# Mutating a minibinder against a DUF5615 domain-containing protein

The starting design is a 66-residue minibinder whose N-terminal loop and first and third helices lie against a DUF5615 domain-containing protein.

Target sequence: MSKIKFLLDADLPRSSVEVIRKLDFEVEDVRDIGLGSAKDREIIEYAKKNGRIIITRDTDFGEVLRYPDHPGAIIFRLPYTFTAREINKRLKEFLDSVNENEIKNAIIIVELERYRRRPLE

Starting design: QRRRGRFRWYYNDASWRLQDRMWRLYLRLRKRMSAADAVAQVAAEFGLSEDHELIRDLREDVEILQ

The predicted pose of the binder on its target:
């Protein structure tokens, strides 16, 4: 199993957990640990404490730069009309192609055909 | 990778380094000026117009992360 650990935000399908695990990553779903309705601050604090990179569709993580010592985040900017299947396809494609060193200590903004990397340091 | 050429899922090497330098300057400037002013100064420092693709991407990401 990879050393990379993820924290899945509630705006991604619950089925995304299995997709991530099949790619040999450890993941927790915020809904399984009592954070399903948590504010961004609480999710970021948990991710920092537990060394987990956040995966979210929610651009309301607008204060993420106020917490530069968290391990990173991946923000999927996908059309709101996407089904869980379409979301999971893009998630798998991204995680399958990315170098693990690229996602640590950075914010990754993923779009339909590209991504951008914004280091936290 | 099951299909070739359908998606671009990684930085171009030259563009990646430039984007990192621009972002790090933004983070320093943002400590002492507004986000909009910081983006404008990054554009000026790197000799890029406000409508350059890299500046538009920077501004969009600043808005996402605000």
């Amino acid at each position: 199993m990879s050393k990379i650990k993820f924290l899945l935000d509630a705006d991604l399908p619950r089925s995304s957990v299995e997709v991530i695990r099949k790619l040999d990553f450890e993941v927790e779903d915020v809904r399984d640990i009592g954070l399903g309705s948590a504010k961004d601050r609480e999710i970021i604090e948990y991710a920092k404490k537990n060394g987990r990179i956040i995966i979210t569709r929610d651009t309301d993580f607008g204060e993420v730069l106020r917490y530069p010592d968290h391990p990173g985040a991946i923000i999927f900017r996908l059309p709101y009309t996407f089904t869980a299947r379409e979301i999971n396809k893009r998630l798998k494609e991204f995680l399958d192609s990315v170098n693990e060193n690229e996602i640590k200590n950075a914010i990754i903004i993923v779009e339909l055909e590209r991504y951008r990397r914004r280091p936290l340091e | 990778q099951r299909r070739r050429g359908r998606f671009r899922w990684y930085y171009n090497d030259a563009s990646w380094r430039l984007q990192d330098r621009m972002w790090r300057l933004y983070l320093r400037l943002r400590k002492r000026m507004s986000a909009a002013d910081a983006v404008a100064q990054v554009a000026a420092e790197f000799g890029l117009s406000e409508d350059h693709e890299l500046i538009r991407d920077l501004r969009e990401d600043v808005e996402i992360l605000q």

All structures and binding outcomes here are computed, not measured.

The binder sits along an arginine-rich stretch of the target. In helix 3, binder D61 forms salt bridges with target R116 and R118, while binder E53 and D57 pair with target R114. Binder I64 and L65 cover a largely nonpolar patch that includes target I107 and I109. In helix 1, binder D20 pairs with target R117, and binder W23 rests on target P119. The N-terminal loop runs past target E113 and Y115.

Each trial mutates the template, meaning the best binder so far, and is compared with it.

## Trial 1: R8V

R8V makes predicted binding far weaker. Binder R8 shares a backbone hydrogen bond with target E113, and the mutant cannot be placed reliably. Valine could in principle keep that bond, so the contact alone does not explain the loss.

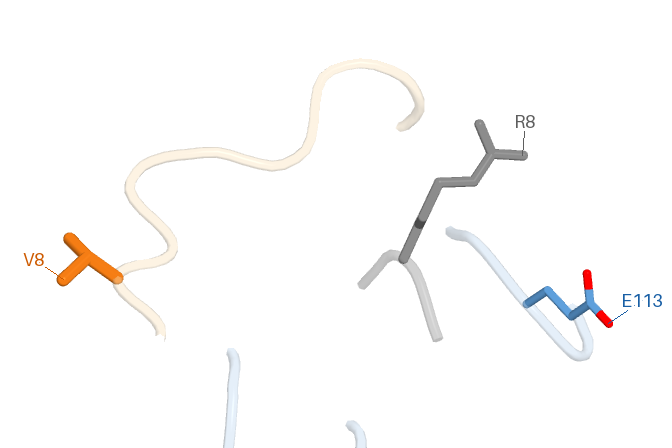
R8V overlaid on the template near target E113, with the old side chain gray, the new one orange and the target blue. The close-ups each come from a single predicted structure, whose polar contacts are dashed; the description keeps to bonds found in a majority of the models.

## Trial 2: Y10F, L27M, L65Y, Q66N

With Y10F, L27M, L65Y and Q66N, predicted affinity is much lower. Binder Y10, L27 and Q66 only graze the target, whereas binder L65 nestles against target L65 and I107. Tyrosine may be too bulky there, but its effect is not isolated and the mutant's placement is uncertain.

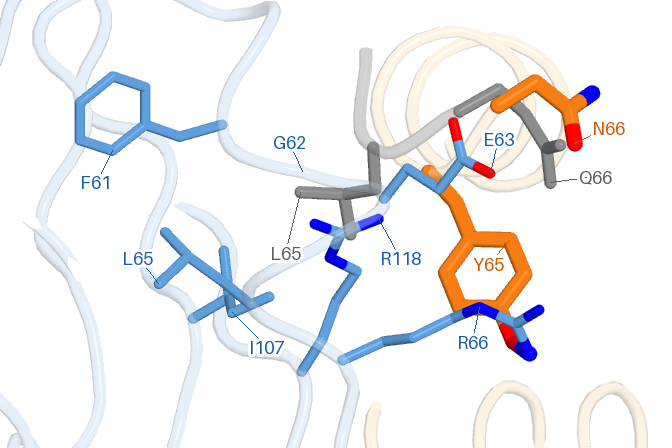
L65Y and Q66N with target G62, E63, L65 and I107.

## Trial 3: F7M, R8Q, E60S, D61E

Combining F7M, R8Q, E60S and D61E gives far weaker predicted binding, with no dependable docking. In the template, binder F7 leans on target R90 and E113, binder E60 pairs with target R77, and binder D61 bridges target R116 and R118. Removing one acid and lengthening another could upset these pairings, though the loop mutations may also contribute.

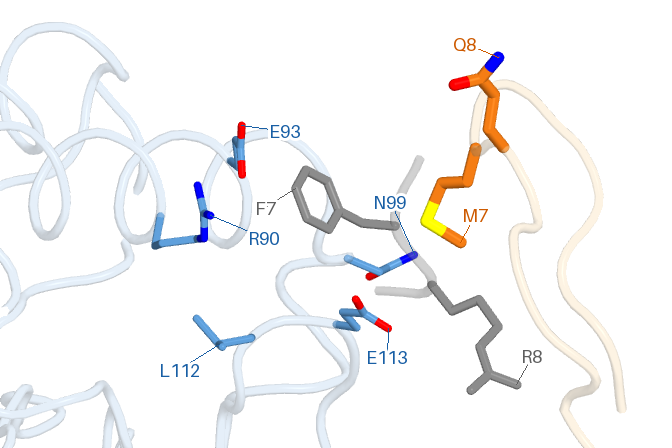
F7M and R8Q overlaid near target R90, E93 and E113.

## Trial 4: D61G

Predicted affinity is much lower with D61G alone. Glycine removes the side chain that touches target I109 and pairs with target R116 and R118, and no clear binding mode remains. Those salt bridges probably anchor the binder, although glycine may also loosen its helix.

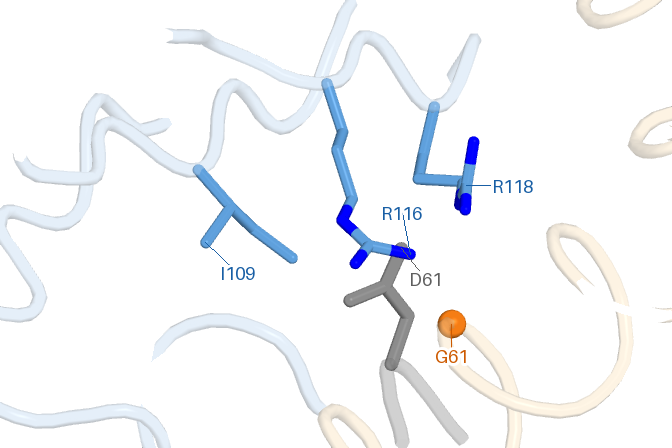
D61G with target I109, R116 and R118.

## Trial 5: D57F

D57F leaves predicted binding about the same. The aspartate pairs with target R114 and lies against target R116, while phenylalanine only brushes target R114 and R118. New packing, of binder R24 on target P119 and binder L65 on target I109, may compensate. The mutation is not kept.

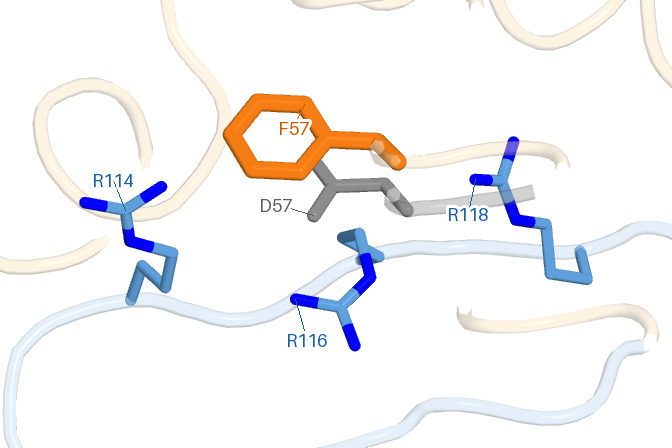
D57F with target R114, R116 and R118.

## Trial 6: W16Q, R24N, L58W, L65Q

Together, W16Q, R24N, L58W and L65Q make predicted binding far weaker and leave the pose uncertain. Binder W16, R24 and L58 have only marginal target contacts. Placing polar glutamine at binder position 65, against nonpolar target L65 and I107, is a plausible but unproven cause.

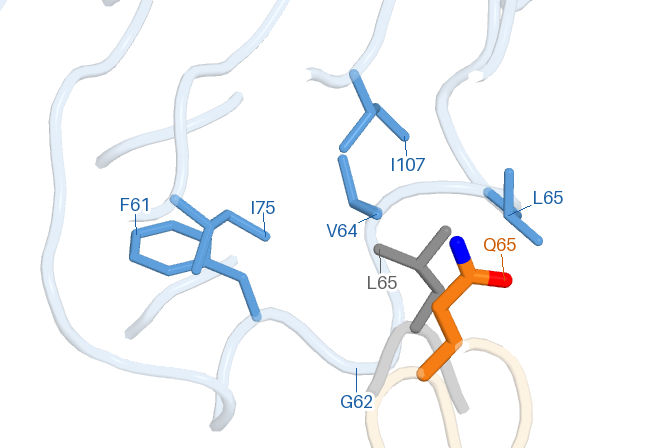
L65Q overlaid near target G62, L65 and I107.

## Trial 7: Y10R, L58F, D61N, L65E

The variant carrying Y10R, L58F, D61N and L65E has much lower predicted affinity and no reliable fit. Asparagine lacks the charge that attracts target R116 and R118, while glutamate brings a charge to the nonpolar surface around target I107. Either could be costly.

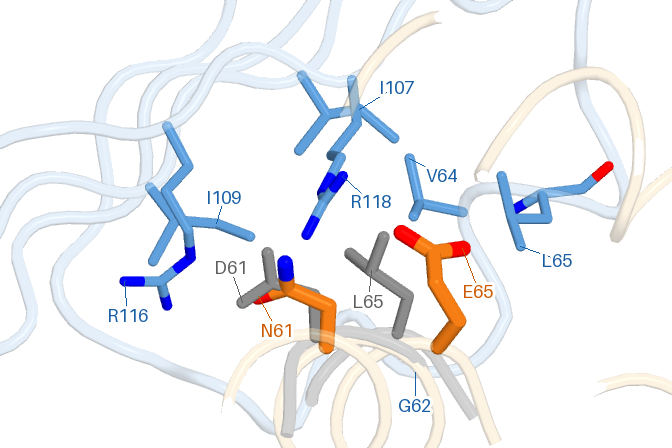
L65E and D61N overlaid near target L65, I107, R116 and R118.

## Trial 8: Y11D, W16M, R24N, Q66N

Predicted affinity is essentially unchanged by Y11D, W16M, R24N and Q66N. Binder position 11 loses its contact with target R116, but binder M16 settles on target Y115 and binder W9 reaches target R114. Binder positions 24 and 66 remain peripheral. Gains and losses may cancel, and the starting design is still the template.

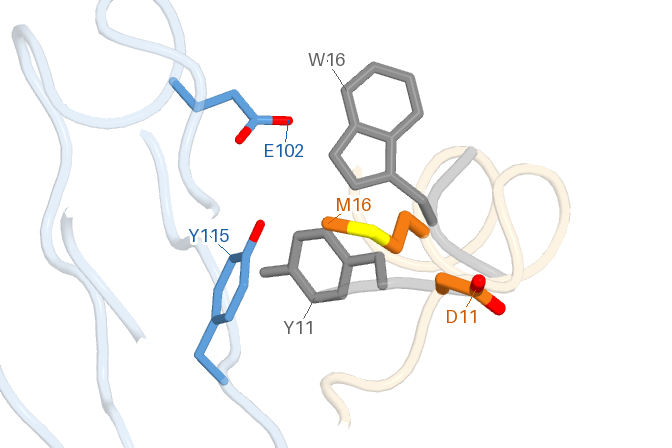
Y11D and W16M with target E102 and Y115, the template superimposed.

## Trial 9: W9M

W9M makes little difference to predicted binding. The tryptophan packs and hydrogen-bonds with target Y115, whereas methionine finds no lasting contact. Elsewhere, binder W16 gains packing on target R117, and binder R24 on target P119. The large ring appears dispensable, but the template stays as it is.

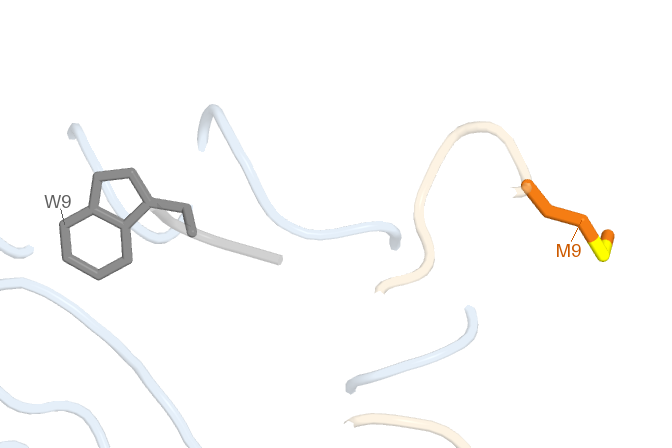
W9M with the template superimposed and no target residue near enough to draw.

## Trial 10: W16F, Q19R, D61E, L65I

After W16F, Q19R, D61E and L65I, predicted binding is far weaker and the complex is poorly defined. Glutamate keeps the charge facing target R116 and R118, and isoleucine stays nonpolar beside target I107, so shape may matter as well as chemistry. Alternatively, the new binder R19 could repel target R118.

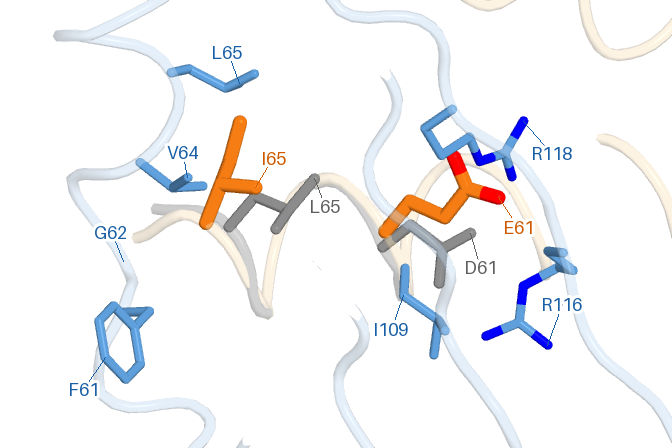
L65I and D61E overlaid near target L65, I109, R116 and R118.

## Trial 11: F7K, W23V, D57W, I64Y

F7K, W23V, D57W and I64Y yield much lower predicted affinity, without a trustworthy pose. Binder W23 lies across target L65, R118 and P119 and hydrogen-bonds to that proline's backbone. Valine has neither its reach nor its side-chain donor. Tyrosine may also crowd the space binder I64 fills beside target T59, R77 and I109.

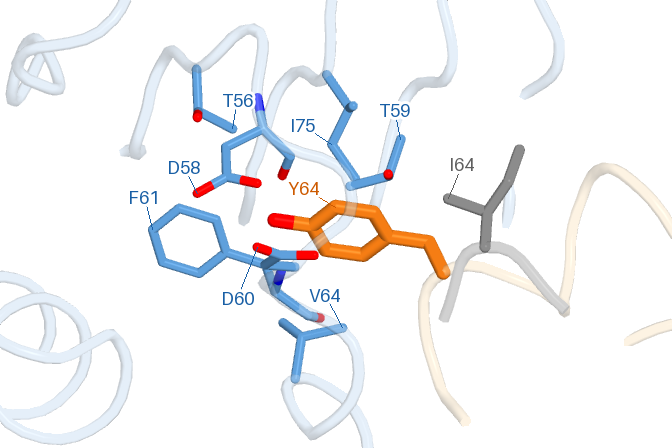
I64Y overlaid near target T59, F61 and I75.

## Trial 12: R6Q, W23R, E53D, D61N

Predicted binding becomes far weaker with R6Q, W23R, E53D and D61N. The mutant has no settled position, but charge offers a possible reason: W23R adds a positive group near target R118, while D61N neutralizes that arginine's partner. E53D also shortens an acid paired with target R114.

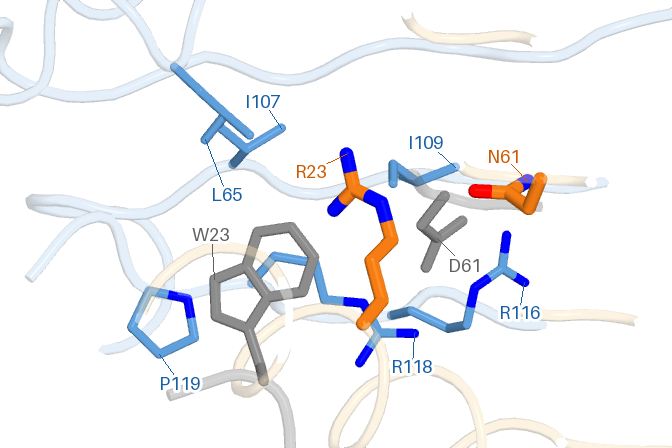
D61N and W23R overlaid near target R116, R118 and P119.

## Trial 13: R6Y, Q19D, W23Q, I64H

Introducing R6Y, Q19D, W23Q and I64H sends predicted affinity much lower and leaves the docking unclear. Binder W23 and I64, which cover target P119 and I109 respectively, both become more polar. Lost nonpolar packing is a reasonable suspect, though no single mutation can be blamed.

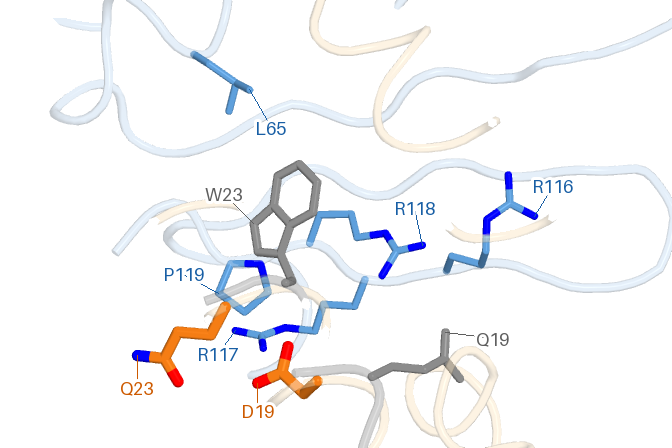
W23Q and Q19D overlaid near target L65, R118 and P119.

## Trial 14: R6I

R6I makes predicted binding stronger. Binder R6 forms a salt bridge with target E93 but also sits near the positive target R90; isoleucine has no persistent contact. Binder W9 gains packing on target R114, and binder R24 on target P119, despite nearing target R117. Relief of repulsion around the loop may outweigh the lost salt bridge. This variant becomes the template.

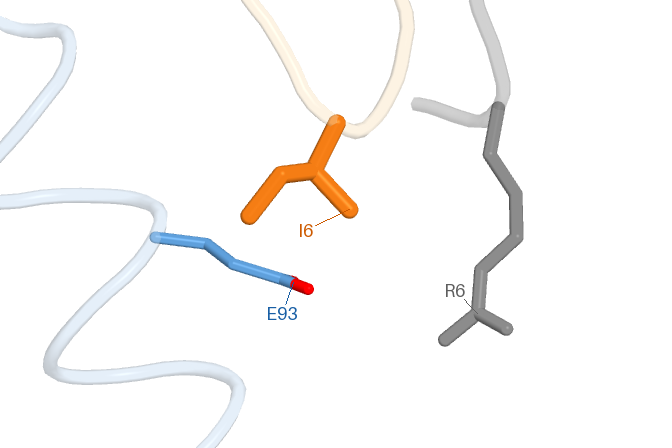
R6I with target E93, the earlier binder superimposed.

## Trial 15: Q19A

With Q19A, predicted affinity is higher. Both glutamine and alanine merely skim target R118, so the local contact does not explain it. Elsewhere, binder F7 gains packing on target F94, V110 and Y115, while binder W9 leaves target R114. Alanine favors helices and might alter how the binder seats. Q19A joins R6I in the template.

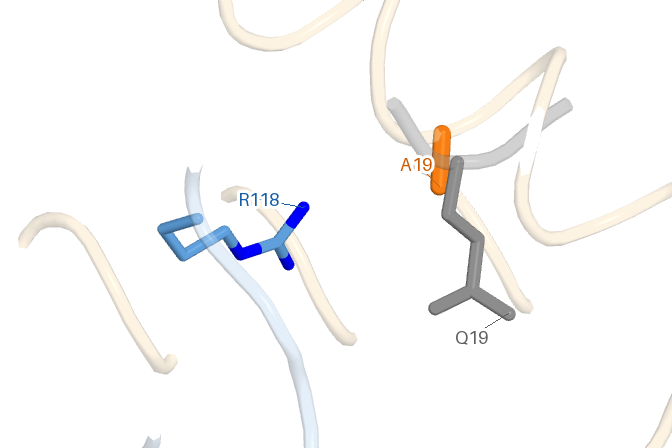
Q19A with target R118.

## Trial 16: L65R

L65R leads to far weaker predicted binding, with no credible placement. In the current template, binder L65 rests on target I107 and I109. A long, charged side chain probably suits these isoleucines poorly, and here the loss belongs to a single mutation.

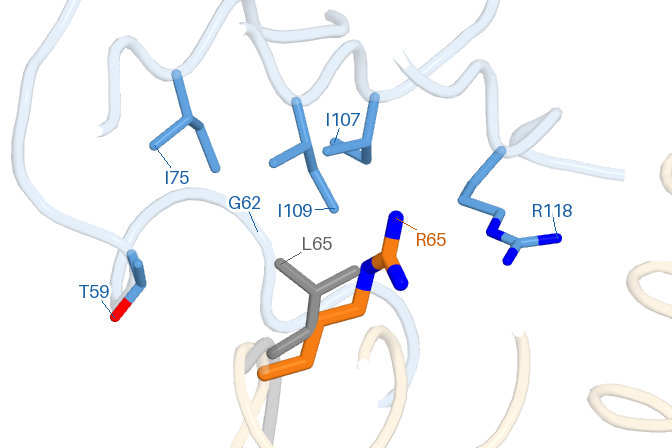
L65R overlaid near target I107, I109 and R118.

## Trial 17: F7P, W9A, E45R, E60R

Predicted affinity is higher with F7P, W9A, E45R and E60R. The broad packing of binder F7 and the contact of binder W9 with target R116 disappear. Instead, binder P7 meets target E113, binder A9 meets target R114, and both make backbone hydrogen bonds with target Y115. Smaller side chains may let the two backbones lie closer. Binder I6 now covers target E93, F94, V110 and R114, much of the phenylalanine's former site.

E60R trades a salt bridge to target R77 for one to target E111, although it lies near the like charges of target R77 and R116. Binder position 45 has no stable target contact before or after. The effects cannot be separated, and all four mutations are kept.

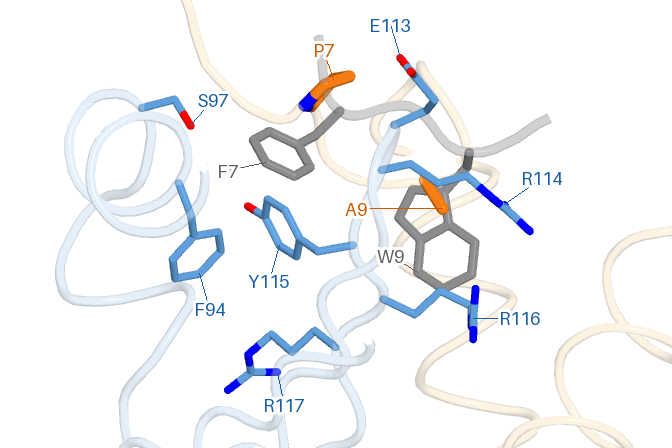
F7P and W9A with target F94, E113, R114, Y115 and R116.

## The final design

The best design carries R6I, F7P, W9A, Q19A, E45R and E60R. Its predicted binding is far stronger than the starting design's, and its interface is modelled with confidence.

Final sequence: QRRRGIPRAYYNDASWRLADRMWRLYLRLRKRMSAADAVAQVAARFGLSEDHELIRDLRRDVEILQ

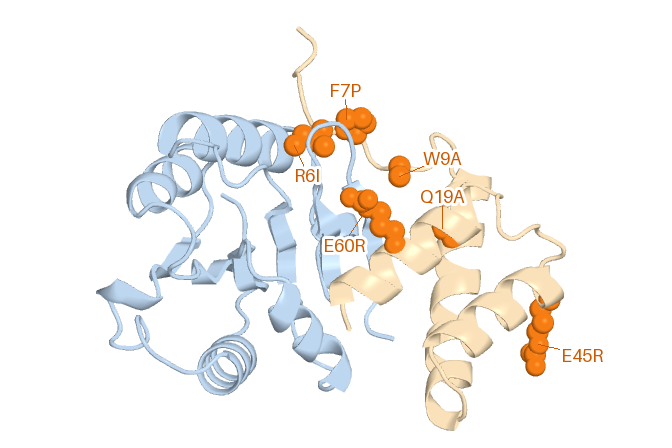
The final complex, with the target pale blue, the binder pale orange and mutated side chains as orange spheres.

## What this target wants from a binder

The predictions most clearly favor aspartate at binder position 61, paired with target R116 and R118, and leucine at binder position 65, against target I107 and I109. Every variant that changes either has far weaker predicted binding, though only D61G and L65R are tested alone. Binder W23 and I64 also seem worth keeping for their nonpolar packing, on the evidence of combined mutations. Binder D20 and E53 retain salt bridges to target R117 and R114, while binder D57 tolerates phenylalanine.

In the binder's loop, the predictions favor isoleucine over arginine at position 6 and arginine over valine at position 8. Proline at 7 and alanine at 9, pairing with the backbone of target Y115, belong to the best combination. In helix 1, alanine is preferred to glutamine at position 19.

The predictions argue against removing the acid at binder position 61 or putting charge on the target's nonpolar patch, and more tentatively against shrinking binder W23 or making it polar.